# Reading a nanobody interface with Rpo5, replacement by replacement

The starting design is a nanobody modelled against the DNA-directed RNA polymerase subunit Rpo5, with all three of its binding loops (CDRs) on the target. The structures and binding effects described here are computational predictions, not experimental measurements.

Target sequence: MDGGKVVDVRKHVFVPEFRVLNDEEKKRILDKYNATEEQFPKIKRKDPMIAELNLKPGTLVEIVRDSPTAGKSVYYRVVIR

Starting nanobody: QVQLVESGGGLVQAGGSLRLSCAASGFTLSADFVYWYRQAPGKEREWVAAIDVRTGRTRYADSVKGRFTISRDNAKNTVYLQMNSLKPEDTAVYYCNVKDLEDIFDDADYWGQGTQVTVSA

Numbering is sequential along each chain and follows no antibody scheme. Rpo5 residues are marked "target"; all others belong to the nanobody.

In CDR1, A31 and F33 lie against target R65, and F33 also meets target M49 and I63. Y35 rests on the target loop D47, P48 and M49, hydrogen bonding to the aspartate, while framework W47 touches the proline. In CDR2, R54, R57 and R59 form salt bridges with acidic target residues. In CDR3, L101, I104 and F105 contact target aromatics, and D107 pairs with target R77.

Each variant is made from, and compared with, the best design so far, called the incumbent.

## 1. A31Y/Y35L

With A31Y/Y35L, predicted affinity is lower, and the starting design remains the incumbent. The variant cannot be placed reliably, so its contacts are unknown. Leucine cannot make the hydrogen bond from Y35 to target D47, and tyrosine at 31 adds bulk beside target R65. Either could be responsible.

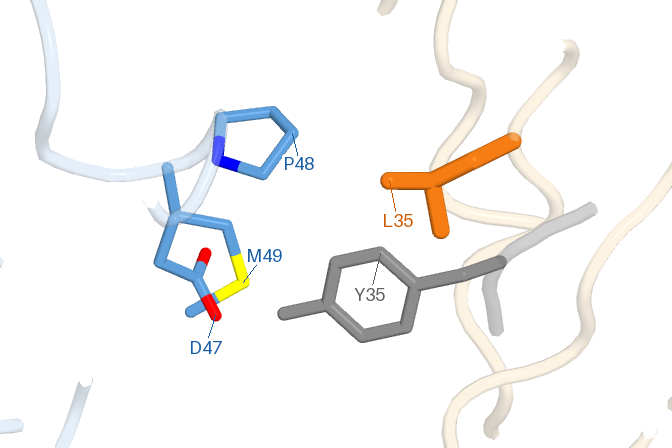
Y35L beside target D47, P48 and M49, with the old side chain gray, the new one orange and target residues blue. Only one of the repeated predictions is pictured each time, with dashes for its possible hydrogen bonds; the text follows the consensus of the predictions, so the two can differ.

## 2. F33I/Y35L

F33I/Y35L also lowers predicted affinity and is set aside. No dependable binding arrangement emerges. Both CDR1 rings originally touch target M49, and smaller, branched side chains may cover this surface poorly even though they are hydrophobic.

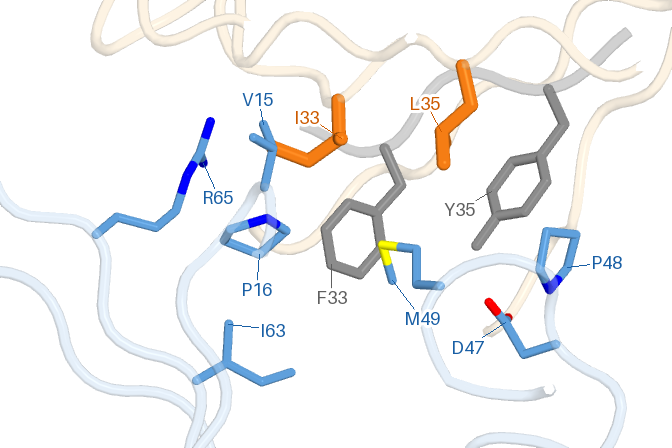
F33I/Y35L near target D47, P48, M49, I63 and R65.

## 3. R54A/L101F

Predicted affinity is higher for R54A/L101F, which becomes the incumbent. Alanine at 54 gives up a salt bridge to target D66 and a hydrogen bond to the target V64 backbone, but removes a positive charge beside target R65. In CDR3, F101 keeps target Y75 and trades target R65 for I63 and R77. Less repulsion and a broader ring against the target's strands are both plausible benefits.

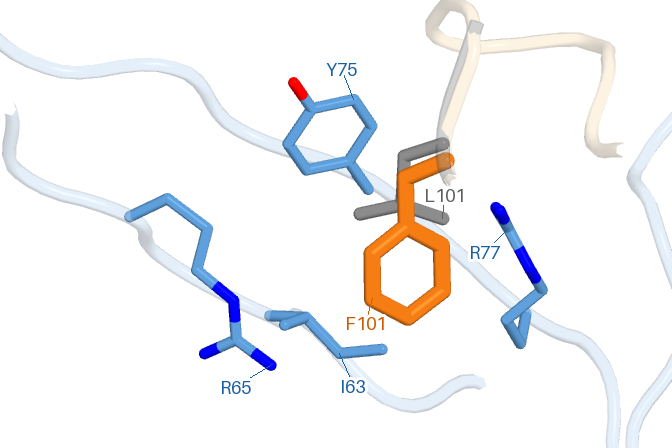
L101F among target I63, R65, Y75 and R77.

## 4. F101L/D103T

F101L/D103T has lower predicted affinity and is dropped. Leucine still meets target I63 and Y75 but loses target R77, and F105 loses target Q39. Position 103 only grazes the target with either side chain, which suggests that the missing ring at 101 is the larger cost.

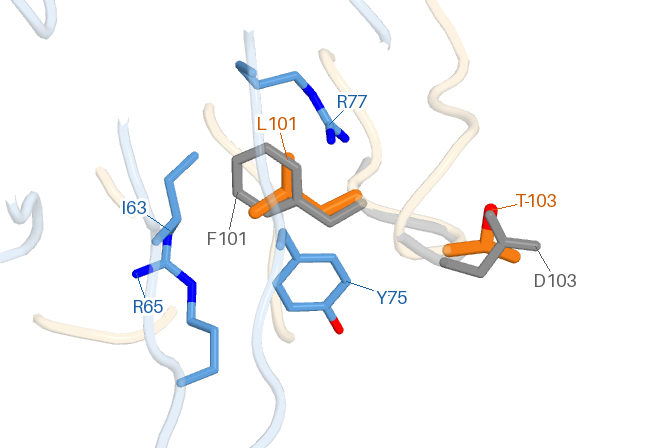
F101L/D103T with target I63, R65, Y75 and R77.

## 5. A31N/D52Y

For A31N/D52Y, predicted affinity is lower than the incumbent's. N31 adds contact with target Y75, while Y52 exchanges the incumbent's salt bridge to target R65 for packing against target E17. A54 also loses target R65. The new contacts apparently fail to repay these losses.

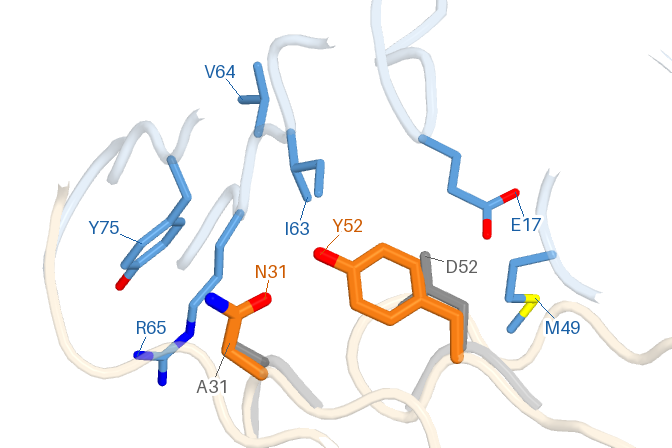
A31N/D52Y near target E17, M49, I63, R65 and Y75.

## 6. D52T/R57F/D106Q

D52T/R57F/D106Q leaves predicted affinity about the same, so the incumbent stays. CDR2 loses salt bridges to target R65 and E52. In exchange, T52 hydrogen bonds to target E17 and touches target M49, and F57 lies against target V15 and P16. Position 106 stays peripheral. Gains and losses seem to balance.

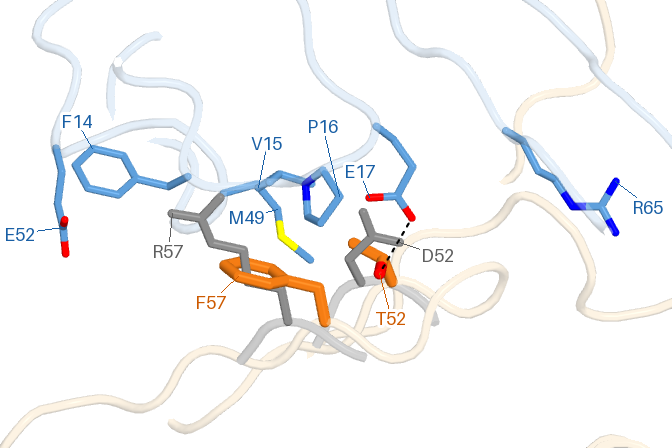
D52T/R57F with target V15, P16, E17, M49, E52 and R65.

## 7. D52Y/R57L/D106T

With D52Y/R57L/D106T, predicted affinity is much higher, and all three replacements are carried forward. The nanobody shifts on the target. Y52 settles against target F18, M49 and I63 and hydrogen bonds to the target V64 backbone, while L57 meets target E17 and F18. Elsewhere, D32 gains a salt bridge to target R77, and R59 a hydrogen bond to the target M49 backbone. T106 hardly engages.

Covering this hydrophobic patch appears to outweigh the salt bridges lost at 52 and 57. The same tyrosine sits differently in variant 5, so its value probably depends on its neighbours.

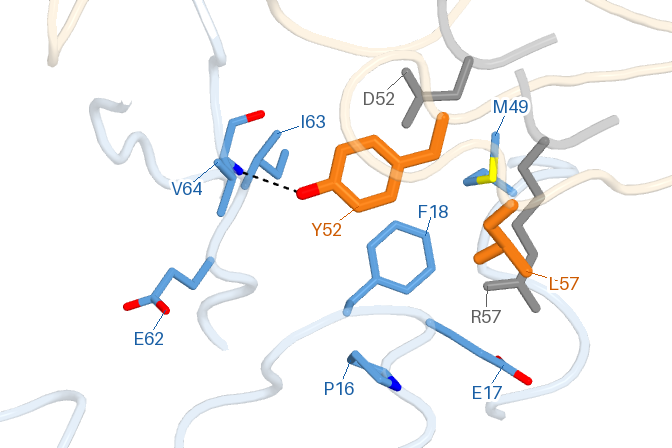
D52Y/R57L against target E17, F18, M49, I63 and V64.

## 8. Y35N/D103L/I104Q/F105I

Y35N/D103L/I104Q/F105I gives much lower predicted affinity and is discarded. Its placement is uncertain. In the incumbent, I104 meets target Y33, Y75 and Y76, and F105 meets target Y33, A35, Q39 and F40. Polar glutamine may suit these aromatics poorly, and asparagine at 35 may be too short for the target loop, but the effects cannot be separated.

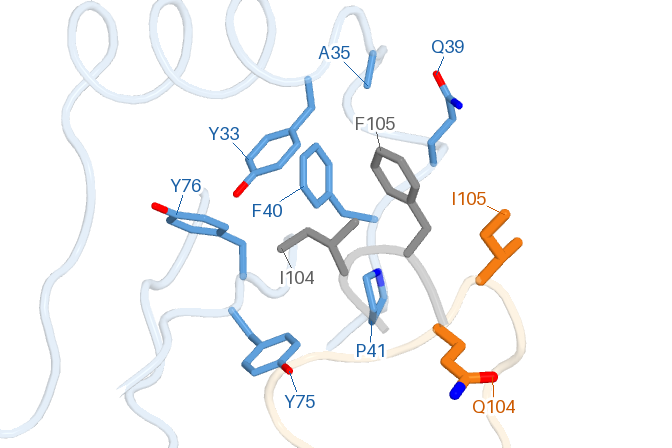
I104Q/F105I, superimposed on the incumbent's placement, near target Y33, A35, F40, Y75 and Y76.

## 9. A31N/D103N

Predicted affinity is much lower with A31N/D103N, and the incumbent holds. The local contacts do not explain this: N31 still touches target R65, and N103 still only brushes target Y75. The cost may be indirect, since D32 and D100 lose their bonds to target R77 and F101 loses target P41.

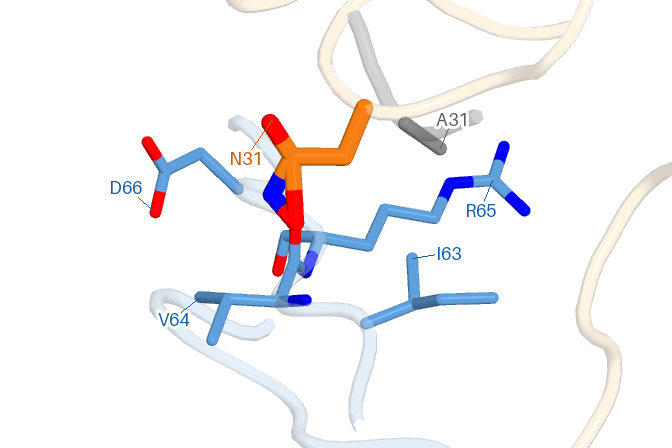
A31N near target I63, V64, R65 and D66, with the old binder superimposed on the new placement.

## 10. Y35D/L57F

Y35D/L57F is rejected, with much lower predicted affinity. There is no trustworthy model of its interface. Aspartate at 35 would remove the ring and put a negative charge near target D47, a likely penalty. Phenylalanine at 57 might also crowd target E17 and F18, although variant 6 tolerates it in another setting.

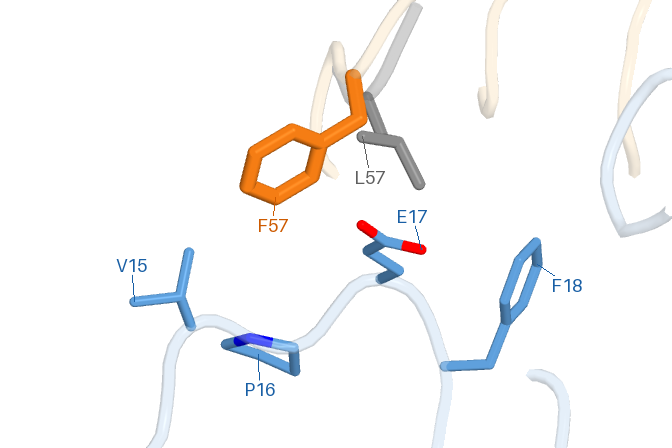
L57F, overlaid on the incumbent's placement, beside target V15, P16, E17 and F18.

## 11. F33L/D100M

For F33L/D100M, predicted affinity is much lower, and neither replacement is kept. L33 retains target F18 and M49 but no longer reaches target I43 and I63. M100 loses the salt bridge to target R65 and the backbone hydrogen bond to target R77. Y52 also parts from target F18 and M49, so both packing and polar pairing appear to suffer.

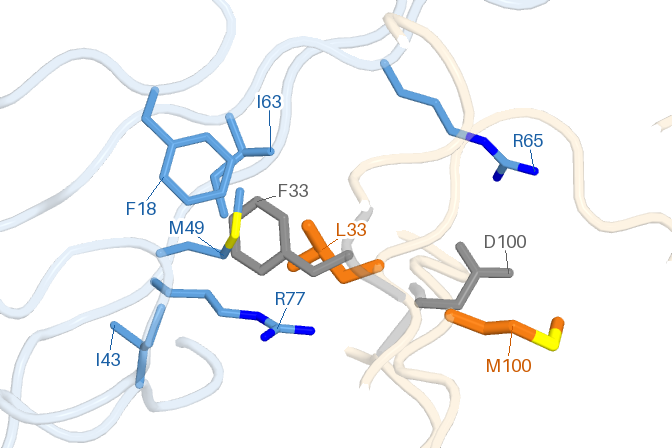
F33L/D100M among target F18, I43, M49, I63, R65 and R77.

## 12. Y35N/D107I

Y35N/D107I has much lower predicted affinity than the incumbent. Where it sits is unresolved. Asparagine can form hydrogen bonds but lacks tyrosine's reach and flat face, while isoleucine cannot replace the salt bridge from D107 to target R77. Both losses could matter.

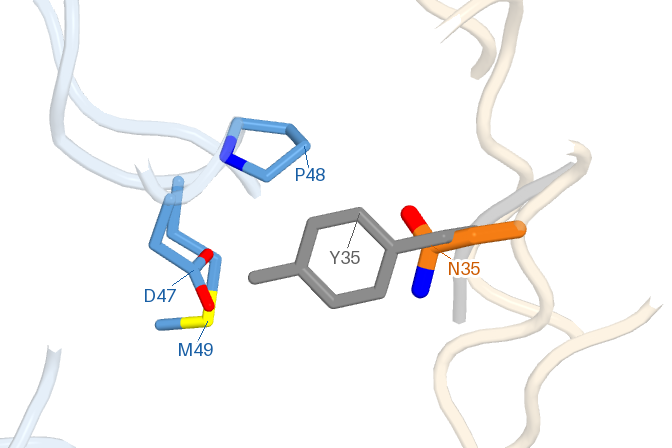
Y35N beside target D47, P48 and M49.

## 13. A31S/Y35P/I104A/F105P

With A31S/Y35P/I104A/F105P, predicted affinity is much lower, leaving the incumbent in place. No reliable complex is obtained. The replacements remove large side chains facing target P48 and M49 at one site and target Y33 and F40 at another. The prolines may also distort the nanobody's backbone.

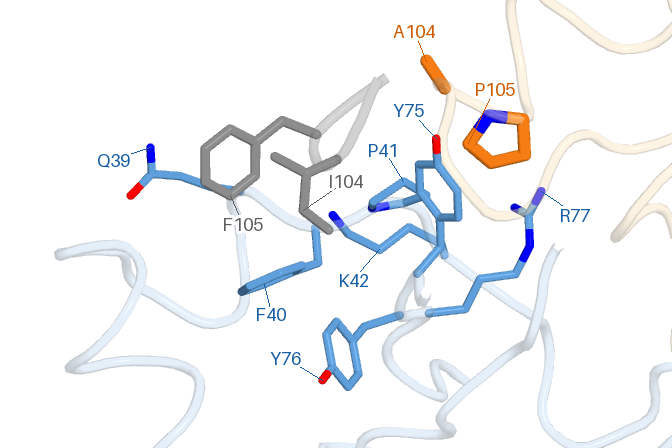
I104A/F105P, laid over the incumbent's placement, near target Q39, F40, P41, Y75 and Y76.

## 14. D32E/F33Y/Y52E/F101D

Predicted affinity is much lower for D32E/F33Y/Y52E/F101D, which is dropped. Its orientation is uncertain, so only the old contacts offer clues. All four positions touch target I63 in the incumbent. Carboxylates in place of the rings at 52 and 101 would probably be costly to bury there, because charged groups must shed tightly held water.

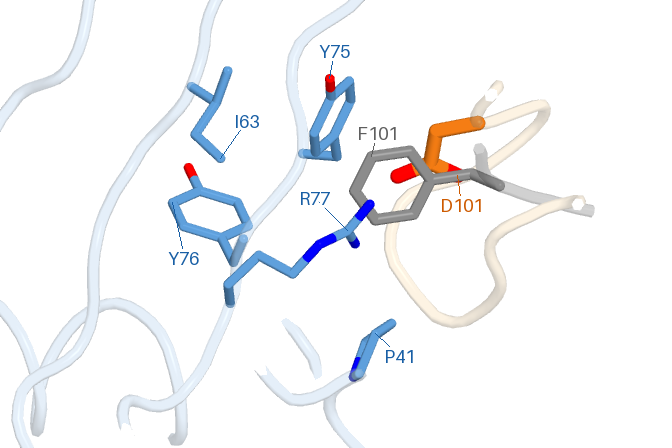
F101D with target P41, I63, Y75, Y76 and R77.

## 15. S30L/D32Y/D100G

S30L/D32Y/D100G yields much lower predicted affinity and is not retained. L30 meets target D66, Y32 hydrogen bonds to target R65, and G100 keeps the backbone bond to target R77. However, the salt bridges from D32 to target R77 and from D100 to target R65 disappear. These losses may dominate, and glycine may also loosen CDR3.

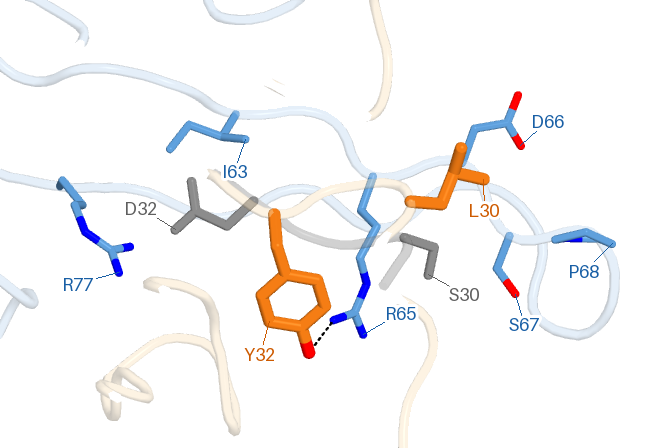
S30L/D32Y near target I63, R65, D66 and R77.

## 16. D32S/V34A/K99N/F105L

D32S/V34A/K99N/F105L has higher predicted affinity and becomes the incumbent. N99 hydrogen bonds to target R77, replacing a positive lysine that only skirted that arginine, which may explain the gain. L105 keeps target A35 and F40 but loses target Y33 and Q39. Neither S32 nor A34 makes steady contact, so the salt bridge from 32 appears dispensable here. No single replacement can be credited.

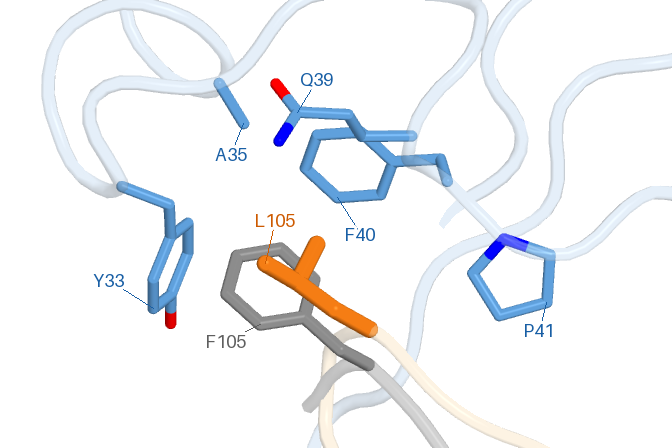
F105L beside target Y33, A35, Q39, F40 and P41.

## 17. Y35F/Y52T/N99S/D107Y

For Y35F/Y52T/N99S/D107Y, predicted affinity is much lower, and the incumbent stands. The variant cannot be positioned with confidence. Each replaced residue makes a polar contact in the incumbent: Y35 with target D47, Y52 with the target V64 backbone, and N99 and D107 with target R77. Phenylalanine at 35 removes only a hydroxyl, but the accompanying changes obscure what that group is worth.

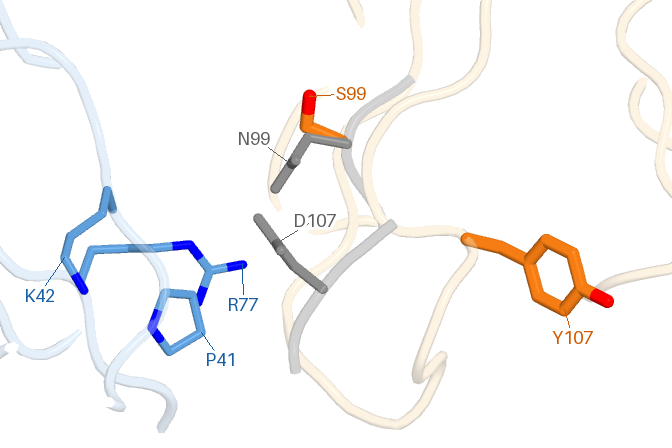
N99S/D107Y, superimposed on the incumbent's placement, near target P41, K42 and R77.

## 18. Y52D/I104M

Y52D/I104M brings much lower predicted affinity and is set aside. D52 regains its salt bridge to target R65 but gives up the tyrosine's contacts with target E17, I63 and V64. M104 keeps target Y33 and trades target F40 for Y76, while A31, F33 and A50 also lose contacts. The missing tyrosine is a likely cause, though methionine may contribute.

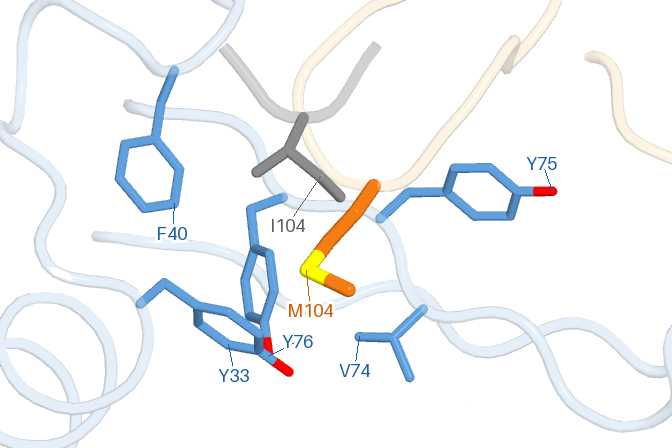
I104M among target Y33, F40, V74, Y75 and Y76.

## The resulting design and what the predictions favor

Variant 16 is the best overall, with much higher predicted affinity than the start and a confidently modelled interface. It carries R54A/L101F, D52Y/R57L/D106T and D32S/V34A/K99N/F105L.

Final nanobody: QVQLVESGGGLVQAGGSLRLSCAASGFTLSASFAYWYRQAPGKEREWVAAIYVATGLTRYADSVKGRFTISRDNAKNTVYLQMNSLKPEDTAVYYCNVNDFEDILTDADYWGQGTQVTVSA

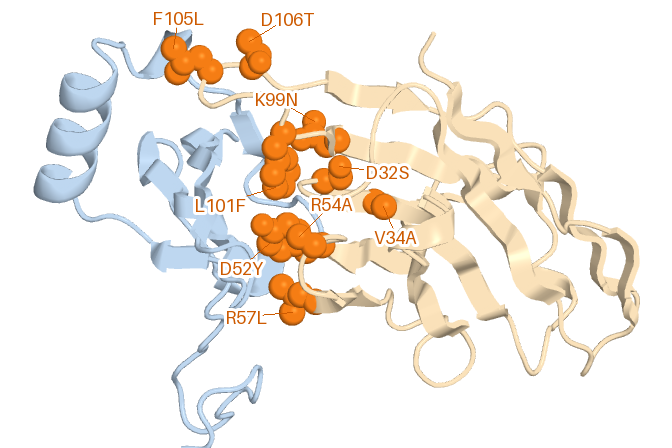
The whole final complex, with the target pale blue, the nanobody pale orange and side chains that differ from the start as orange spheres.

The predictions favor aromatic rings at 33, 52 and 101 around target I63, with leucine at 57 helping to cover target F18 and M49. They also favor tyrosine at 35 on the target D47 loop: every variant that replaces it loses a reliable placement, although none changes it alone. Hydrophobic residues at 104 and 105 suit the patch around target F40, and 105 need not be aromatic.

Around this core, the favored polar residues have specific partners: N99 and D107 with target R77, R59 with target E52, and T55 with target E17. A small, neutral residue suits position 54 beside target R65. Aspartate at 100 also seems worth keeping, since both variants that replace it fare much worse.

Because the replacements come in groups, these preferences remain inferences. Taken together, the predictions argue against asparagine at 31, against placing like charges next to target D47 or R65, and against trading the central rings for smaller or acidic side chains, even when a salt bridge is on offer.